# Reading the interface between a minibinder and antibiotic biosynthesis monooxygenase

The starting design is a helical minibinder of 93 residues that lays its second helix across strands and helices of an antibiotic biosynthesis monooxygenase from Pseudomonadota. All structures and binding outcomes here are computed, not measured.

Target sequence: MKQILVTYTTKPEWAEENARLVSDVFSELHERAPGGLAYLVLRRDDGTFLHLFRQENGAPALSESEAFRTFQKNISERCRDRPVAAEVAVVGSYGDVSAVD

Starting binder: SQERRRALERLRRLIQELKELAEDFRRSQNDDGMFAMFYYLLRIVQLLNIEQSRELTQALEAFVSAEDPEERSRLHRRFVEVLDRIEREAEQQ

Co-folded model of the target and the binder:
């Protein structure tokens, strides 16, 4: 089961705005509730963001998302370390890793 | 078969869309669209054999990782050639 991991580190002054842009993407996804997409974003204290996503057959929900397009726009200007993407494989999982406080 | 025709049509459409995103990415010389390209890659590789999937994934990773504009252009051309070969191979099945 293959997924894509994208990692980048924002400039300190952009970490909060980047998190807000990502949060808007998830608000839109929860509202539209598209099938076939699994998407998780993690943020480290140093402003590093990790995007883990997998898309199955189905509607291309992110390609139609205005929030996603907004998040992607000018991402290079927000980053100290530009995004790097790689395919990853799941070695294991346990529990609900998407719990939100 | 009808299933195979549907798969070929879907592959061609996804390849065309990925080519358009890759051209925009090459010209913009920024990171906009990187996530979208990998979303399309994931849909395409579900239709490929293991060798094709590995080759295409490696070509995209190399293309998007290039920081030098001349290297980026070379790797873009290589990526497009891989997509063209995959499409041709699918038509022969």
């Amino acid at each position: 089961m293959k997924q894509i991991l994208v990692t980048y580190t924002t400039k300190p002054e952009w970490a909060e705005e980047n998190a807000r842009l990502v949060s808007d993407v998830f608000s839109e996804l929860h509202e539209r509730a598209p099938g076939g997409l699994a998407y998780l974003v993690l943020r480290r204290d140093d402003g590093t963001f990790l995007h883990l996503f997998r898309q199955e057959n189905g509607a291309p929900a992110l390609s139609e998302s205005e929030a996603f397009r907004t998040f992607q726009k000018n991402i290079s200007e927000r980053c100290r370390d530009r995004p790097v993407a790689a395919e990853v494989a799941v070695v294991g999982s346990y529990g609900d890793v998407s719990a939100v406080d | 078969s009808q299933e195979r025709r549907r798969a070929l049509e879907r592959l061609r459409r996804l390849i065309q869309e990925l080519k358009e995103l890759a051209e925009d990415f090459r010209r913009s010389q920024n990171d906009d669209g990187m996530f979208a390209m990998f979303y399309y890659l994931l849909r395409i590789v579900q239709l490929l054999n293991i060798e094709q999937s590995r080759e295409l994934t490696q070509a995209l990773e190399a293309f998007v990782s290039a920081e030098d504009p001349e290297e980026r252009s070379r790797l873009h051309r290589r990526f497009v050639e891989v997509l063209d070969r995959i499409e041709r191979e699918a038509e022969q099945q």

On binder helix 2, Phe35 sits in a largely hydrophobic pocket that includes target Val6, Tyr8, Phe68 and Ile75. Binder Phe38, Tyr39 and Leu42 gather around target Phe53. In the preceding loop, binder Asp31 and Asp32 hydrogen-bond to the target, while helix 3 runs beside the strand carrying target Glu87.

Each candidate is built from the baseline, meaning the best design so far, and compared with it.

## The pocket and its surroundings

Following F35W, predicted affinity for the target falls below the baseline's. Binder Phe35 is enclosed by target residues including Tyr8, His51, Phe53 and Phe68, and the tryptophan variant cannot be placed with confidence. The larger indole ring probably overfills this pocket.

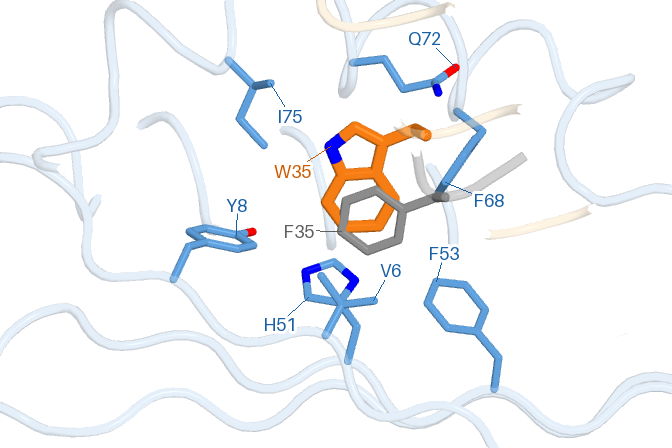
F35W among target Tyr8, His51, Phe53 and Phe68, with the old side chain gray, the new one orange and target residues blue. Only one of the repeated predictions is pictured each time, with dashes for its possible hydrogen bonds; the text follows the consensus of the predictions, so the two can differ.

According to the prediction, the Q46N candidate binds about as well as the baseline. The shorter amide on helix 2 still hydrogen-bonds to the backbone of target Gln55, although binder Phe38 loses touch with target Ile4. The baseline keeps glutamine.

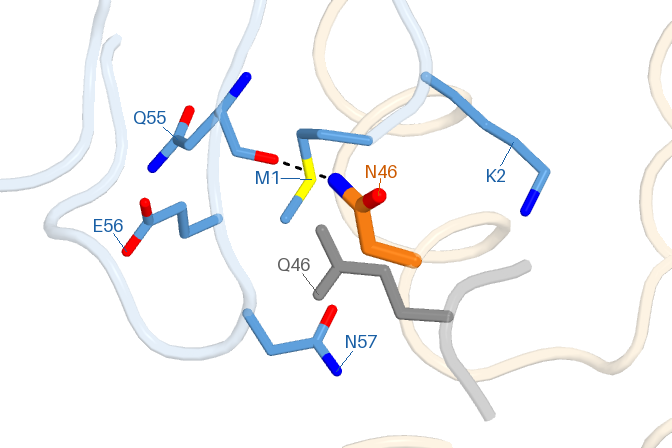
Q46N near target Lys2, Gln55, Glu56 and Asn57.

With D32Q/T57H, the binder's modelled hold loosens. Binder Asp32 rests against target Lys73 and hydrogen-bonds to the backbone of target Asn74, whereas Thr57, on binder helix 3, only grazes target Glu87. No reliable arrangement emerges for the variant, and the effects of the two edits cannot be separated.

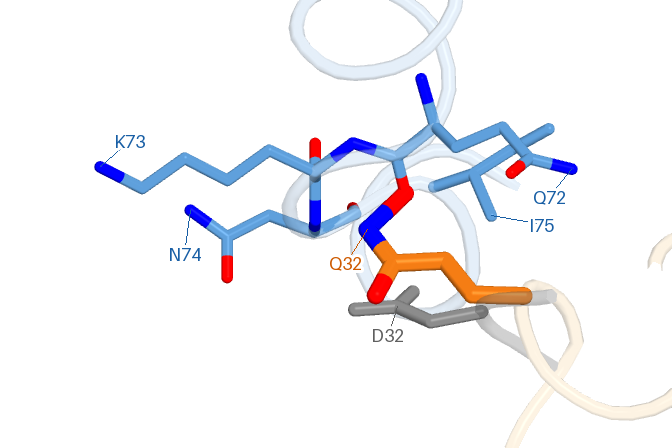
D32Q beside target Gln72, Lys73, Asn74 and Ile75.

After S65W, computed affinity stays near the baseline's. The serine on binder helix 3 hardly reaches target Arg82, while tryptophan lies against target Val84. Elsewhere, binder Val45 meets target Lys2, and binder Gln46 moves its hydrogen bond from the backbone of target Gln55 to that of Lys2. The added contact brings no clear benefit, so serine stays.

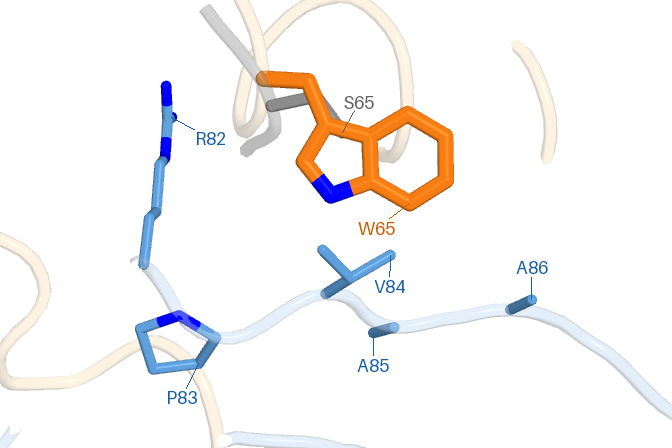
S65W alongside target Arg82 through Ala86.

The D32F candidate is predicted to bind worse than the baseline. A phenyl ring cannot reproduce the hydrogen bond from binder Asp32 to the backbone of target Asn74. That loss or the added bulk may unsettle the loop, though the variant's placement is uncertain.

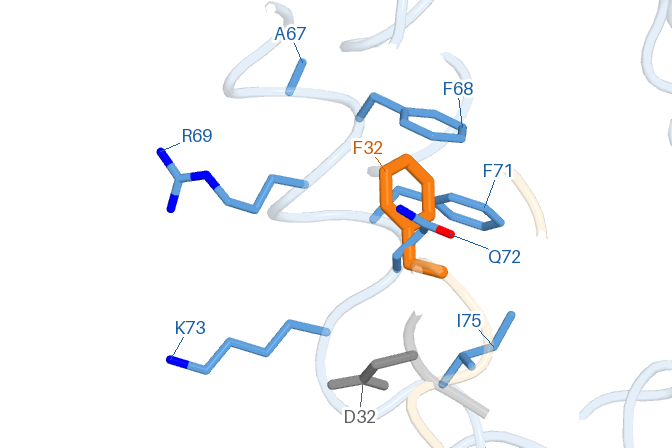
D32F laid onto the earlier design's pose, near target Phe68, Gln72 and Lys73.

## The face of helix 2

With L42R, the predicted grip on the target weakens. Binder Leu42 nestles against target Ile4, Phe53 and Arg54, and the arginine variant finds no dependable fit. A long, positive side chain is probably costly on a mostly nonpolar patch.

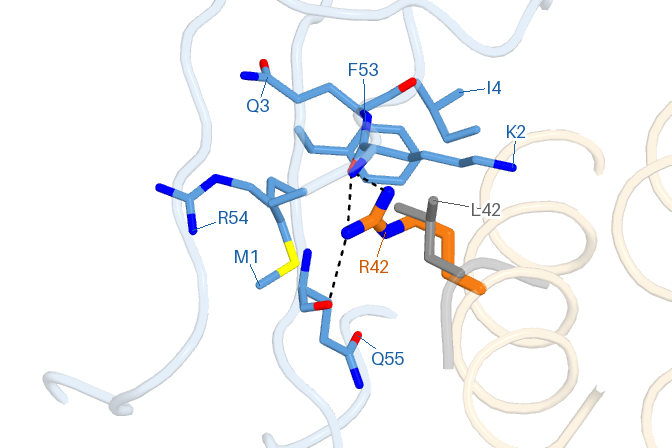
L42R facing target Ile4, Phe53, Arg54 and Gln55.

Following A36T, predicted affinity rises greatly over the baseline. Binder Ala36 only brushes target Phe68 and Gln72, but threonine hydrogen-bonds to Gln72 through both its side chain and its backbone. Binder Tyr39 also gains a hydrogen bond to the backbone of target Ala61, and both it and binder Tyr40 reach target Ser63. A small polar group here seems to seat the whole helix better. This candidate becomes the baseline.

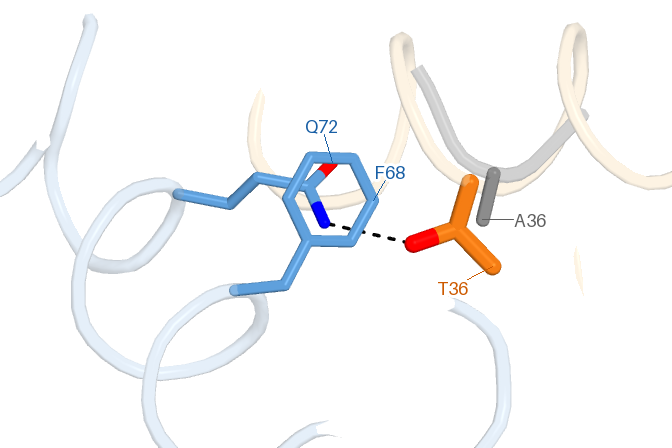
A36T next to target Phe68 and Gln72.

According to the prediction, the T36S candidate binds worse than this new baseline. Serine preserves the hydrogen bonds to target Gln72, so the contacts do not explain the drop. Threonine's extra methyl group may help orient the hydroxyl or fill a little space.

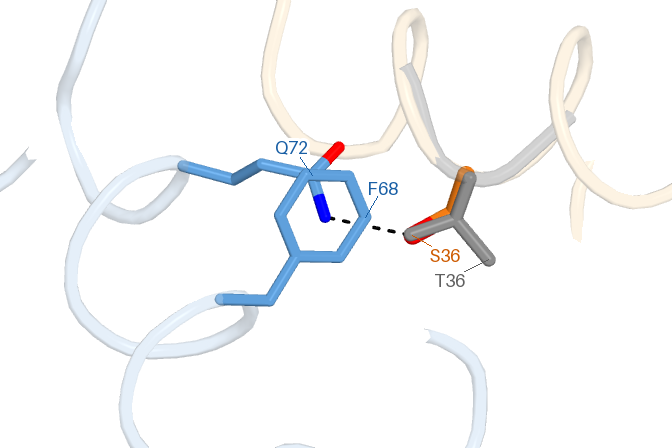
T36S with target Phe68 and Gln72.

With T36K/L41F, the computed hold loosens sharply, and no trustworthy bound arrangement remains. Lysine removes the hydroxyl that binder Thr36 offers target Gln72, while phenylalanine adds bulk where binder Leu41 lightly touches target Ile4. Either edit could crowd the interface, and neither is kept.

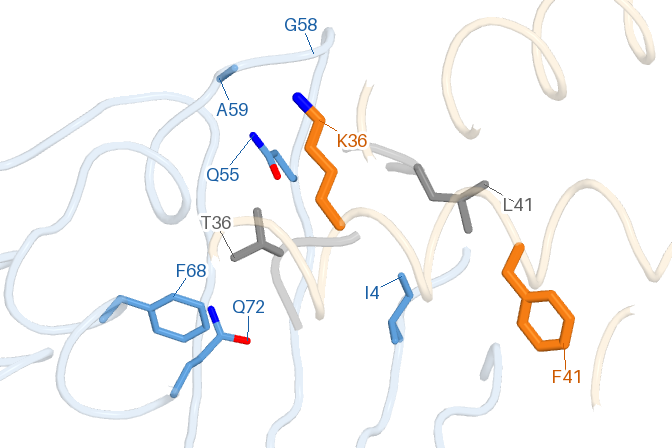
T36K/L41F with target residues including Ile4, Gln55, Phe68 and Gln72.

## The loop and the interface edges

After S53Y, expected affinity decreases relative to the baseline. Ser53, on binder helix 3, hydrogen-bonds to target Lys2. Tyrosine instead lies against target Lys2 and Glu87 and bonds to the latter. Binder Leu42 and Val45 lose contact with target Lys2, as does binder Glu61 with target Ala86, suggesting that the ring disturbs its neighbours.

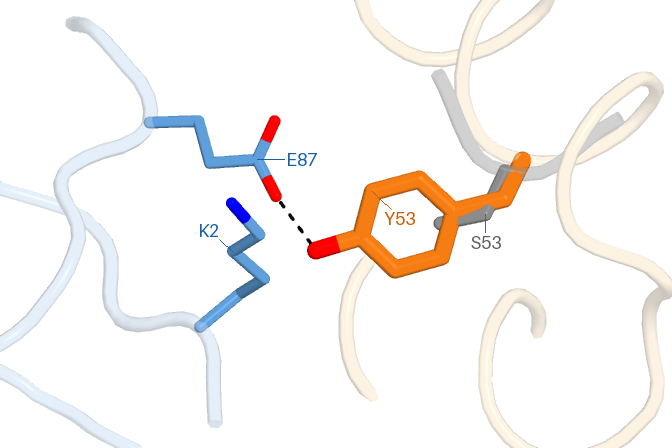
S53Y near target Lys2 and Glu87.

The D31E candidate is modelled as binding worse than the baseline. Glutamate keeps the loop's hydrogen bond to target Ser76 and salt bridge to target Arg82. However, it loses aspartate's packing against target Arg82 and Pro83 and the bond from its own backbone to Ser76, and helix 2 contacts shift. With charge unchanged, the extra length is the likely cause.

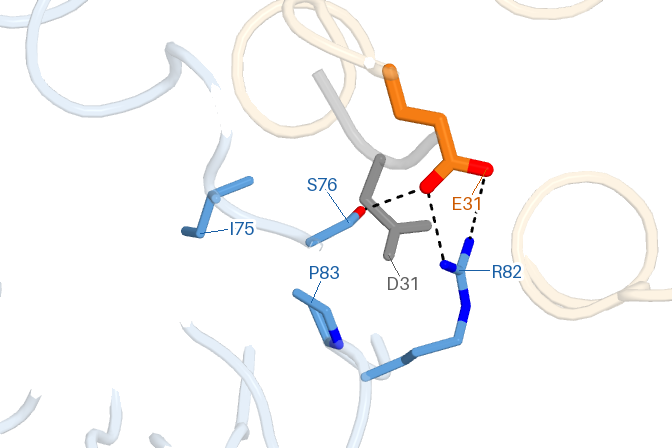
D31E among target Ile75, Ser76, Arg82 and Pro83.

With D32L, the predicted hold becomes far looser, leaving no well-defined pose. Leucine resembles aspartate in shape, but its side chain cannot bond to the backbone of target Asn74. Every candidate replacing binder Asp32 has fared worse, which suggests that this loop prefers a short, acidic residue.

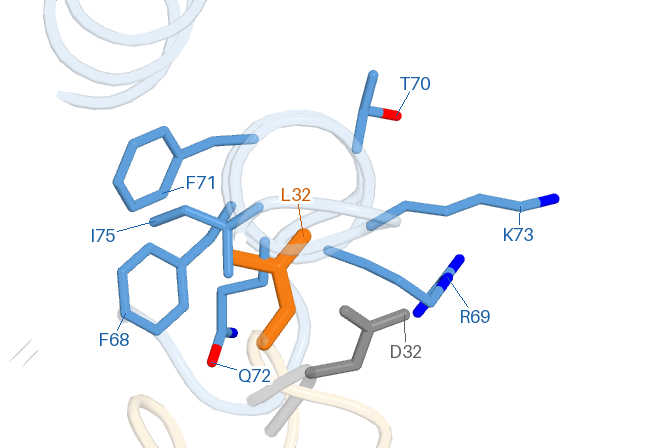
D32L laid onto the earlier design's pose, beside target Gln72, Lys73 and Ile75.

Following R43L/V45S, both on helix 2, computed affinity increases over the baseline. Binder Arg43 touches target Pro60 and hydrogen-bonds to target Ser63; leucine gives up that bond and fits against target Gln55 and Pro60. Binder Ser45 touches target Lys2 as valine did, and binder Tyr39 gains contact with target Phe53. Closer packing may explain the gain, but neither edit can be credited alone. Both enter the baseline.

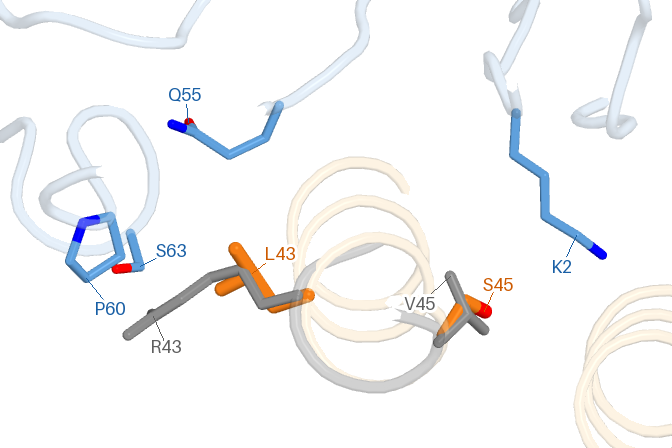
R43L/V45S with target Lys2, Gln55, Pro60 and Ser63.

According to the prediction, the E61N candidate binds better than the baseline. On binder helix 3, glutamate touches target Ala86 and bonds to the backbone of target Glu87. Asparagine instead meets target Val84 and Ala85, bonding to the Ala85 backbone, so a short, neutral amide appears to suit this strand.

The loop also adjusts: binder Asn30 and Asp31 gain hydrogen bonds to the backbones of target Asn74 and Ile75, respectively, while Asp31 gives up its salt bridge to target Arg82. E61N is carried forward.

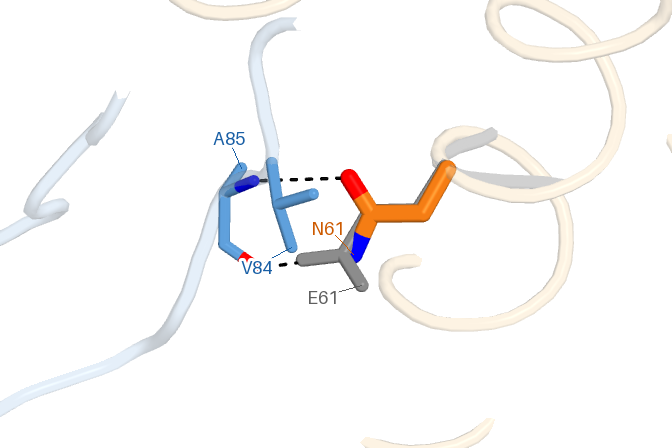
E61N beside target Val84 and Ala85, with the old binder laid onto the new pose.

With V64M, the modelled hold slackens. Valine on binder helix 3 scarcely meets target Arg82, whereas methionine bonds to it through the binder backbone. Binder Asp31 recovers its salt bridge, but the loop's new bonds to target Asn74 and Ile75 disappear. Those bonds may matter more than the charge pair, and valine stays.

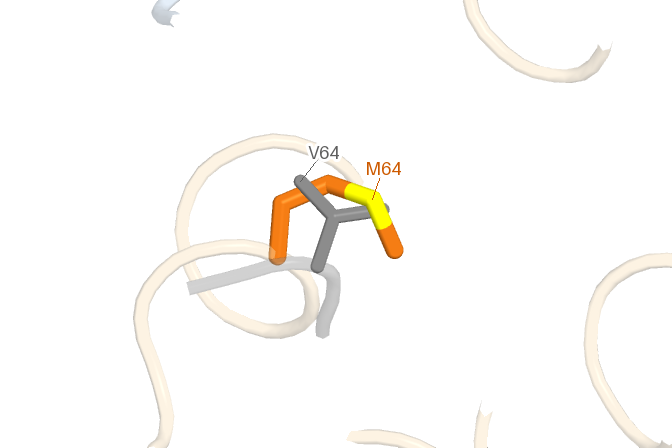
V64M, with no target residue close enough to be drawn.

## The aromatic side chains of helix 2

After Y39F, predicted affinity is roughly maintained. Binder Tyr39 hydrogen-bonds to target Gln55 and the backbone of target Ala61. Phenylalanine loses those bonds but still lies against target Gln55, Pro60 and Leu62, suggesting that the ring does most of the work. The baseline retains tyrosine.

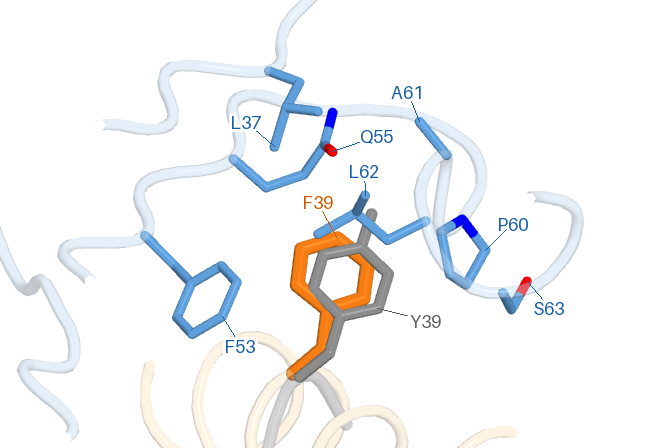
Y39F among target Gln55, Pro60, Ala61 and Leu62.

The F35Y candidate is expected to bind worse than the baseline. Tyrosine keeps all of phenylalanine's pocket contacts and adds target Phe53, so the contacts alone do not account for the result. Burying a hydroxyl without a hydrogen-bond partner is a plausible cost.

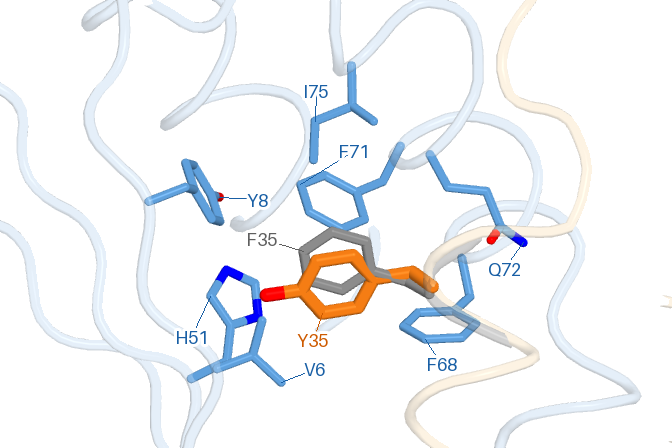
F35Y among target Val6, Tyr8, His51, Phe68 and Phe71.

## The whole interface

The best design carries A36T/R43L/V45S/E61N. It is predicted to bind far better than the start, and its interface is modelled with confidence.

Final binder: SQERRRALERLRRLIQELKELAEDFRRSQNDDGMFTMFYYLLLISQLLNIEQSRELTQALNAFVSAEDPEERSRLHRRFVEVLDRIEREAEQQ

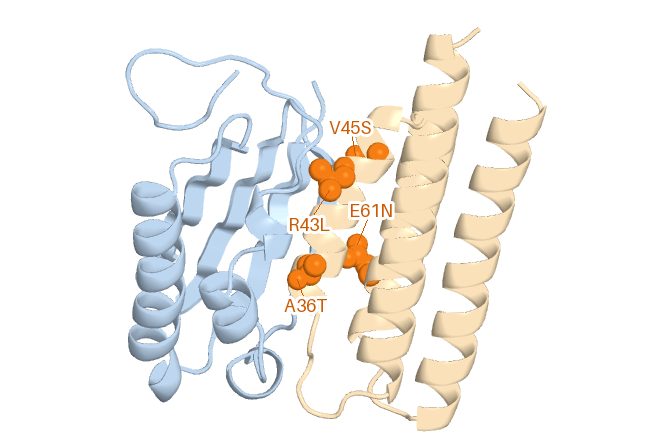
The final complex, with the target pale blue, the binder pale orange and side chains that differ from the start as orange spheres.

The predictions favor a hydrophobic face on binder helix 2: phenylalanine in the pocket at 35, leucine at 42 and an aromatic ring at 39, whose hydroxyl appears optional. Binder Phe38 shares this face but is never varied. Beside the pocket, binder position 36 does best with threonine bonded to target Gln72. Binder Leu43 and Ser45 are supported only as a pair.

Around this core, the predictions favor short polar side chains on the binder: aspartate at 31, serine at 53 and asparagine at 61, with either amide serving at 46. Aspartate is also preferred at 32, although that evidence predates the loop's adjustment. They argue against a larger or more polar ring at 35, arginine at 42, hydrophobic residues at 32, and extra length or bulk at 31, 53 and 64.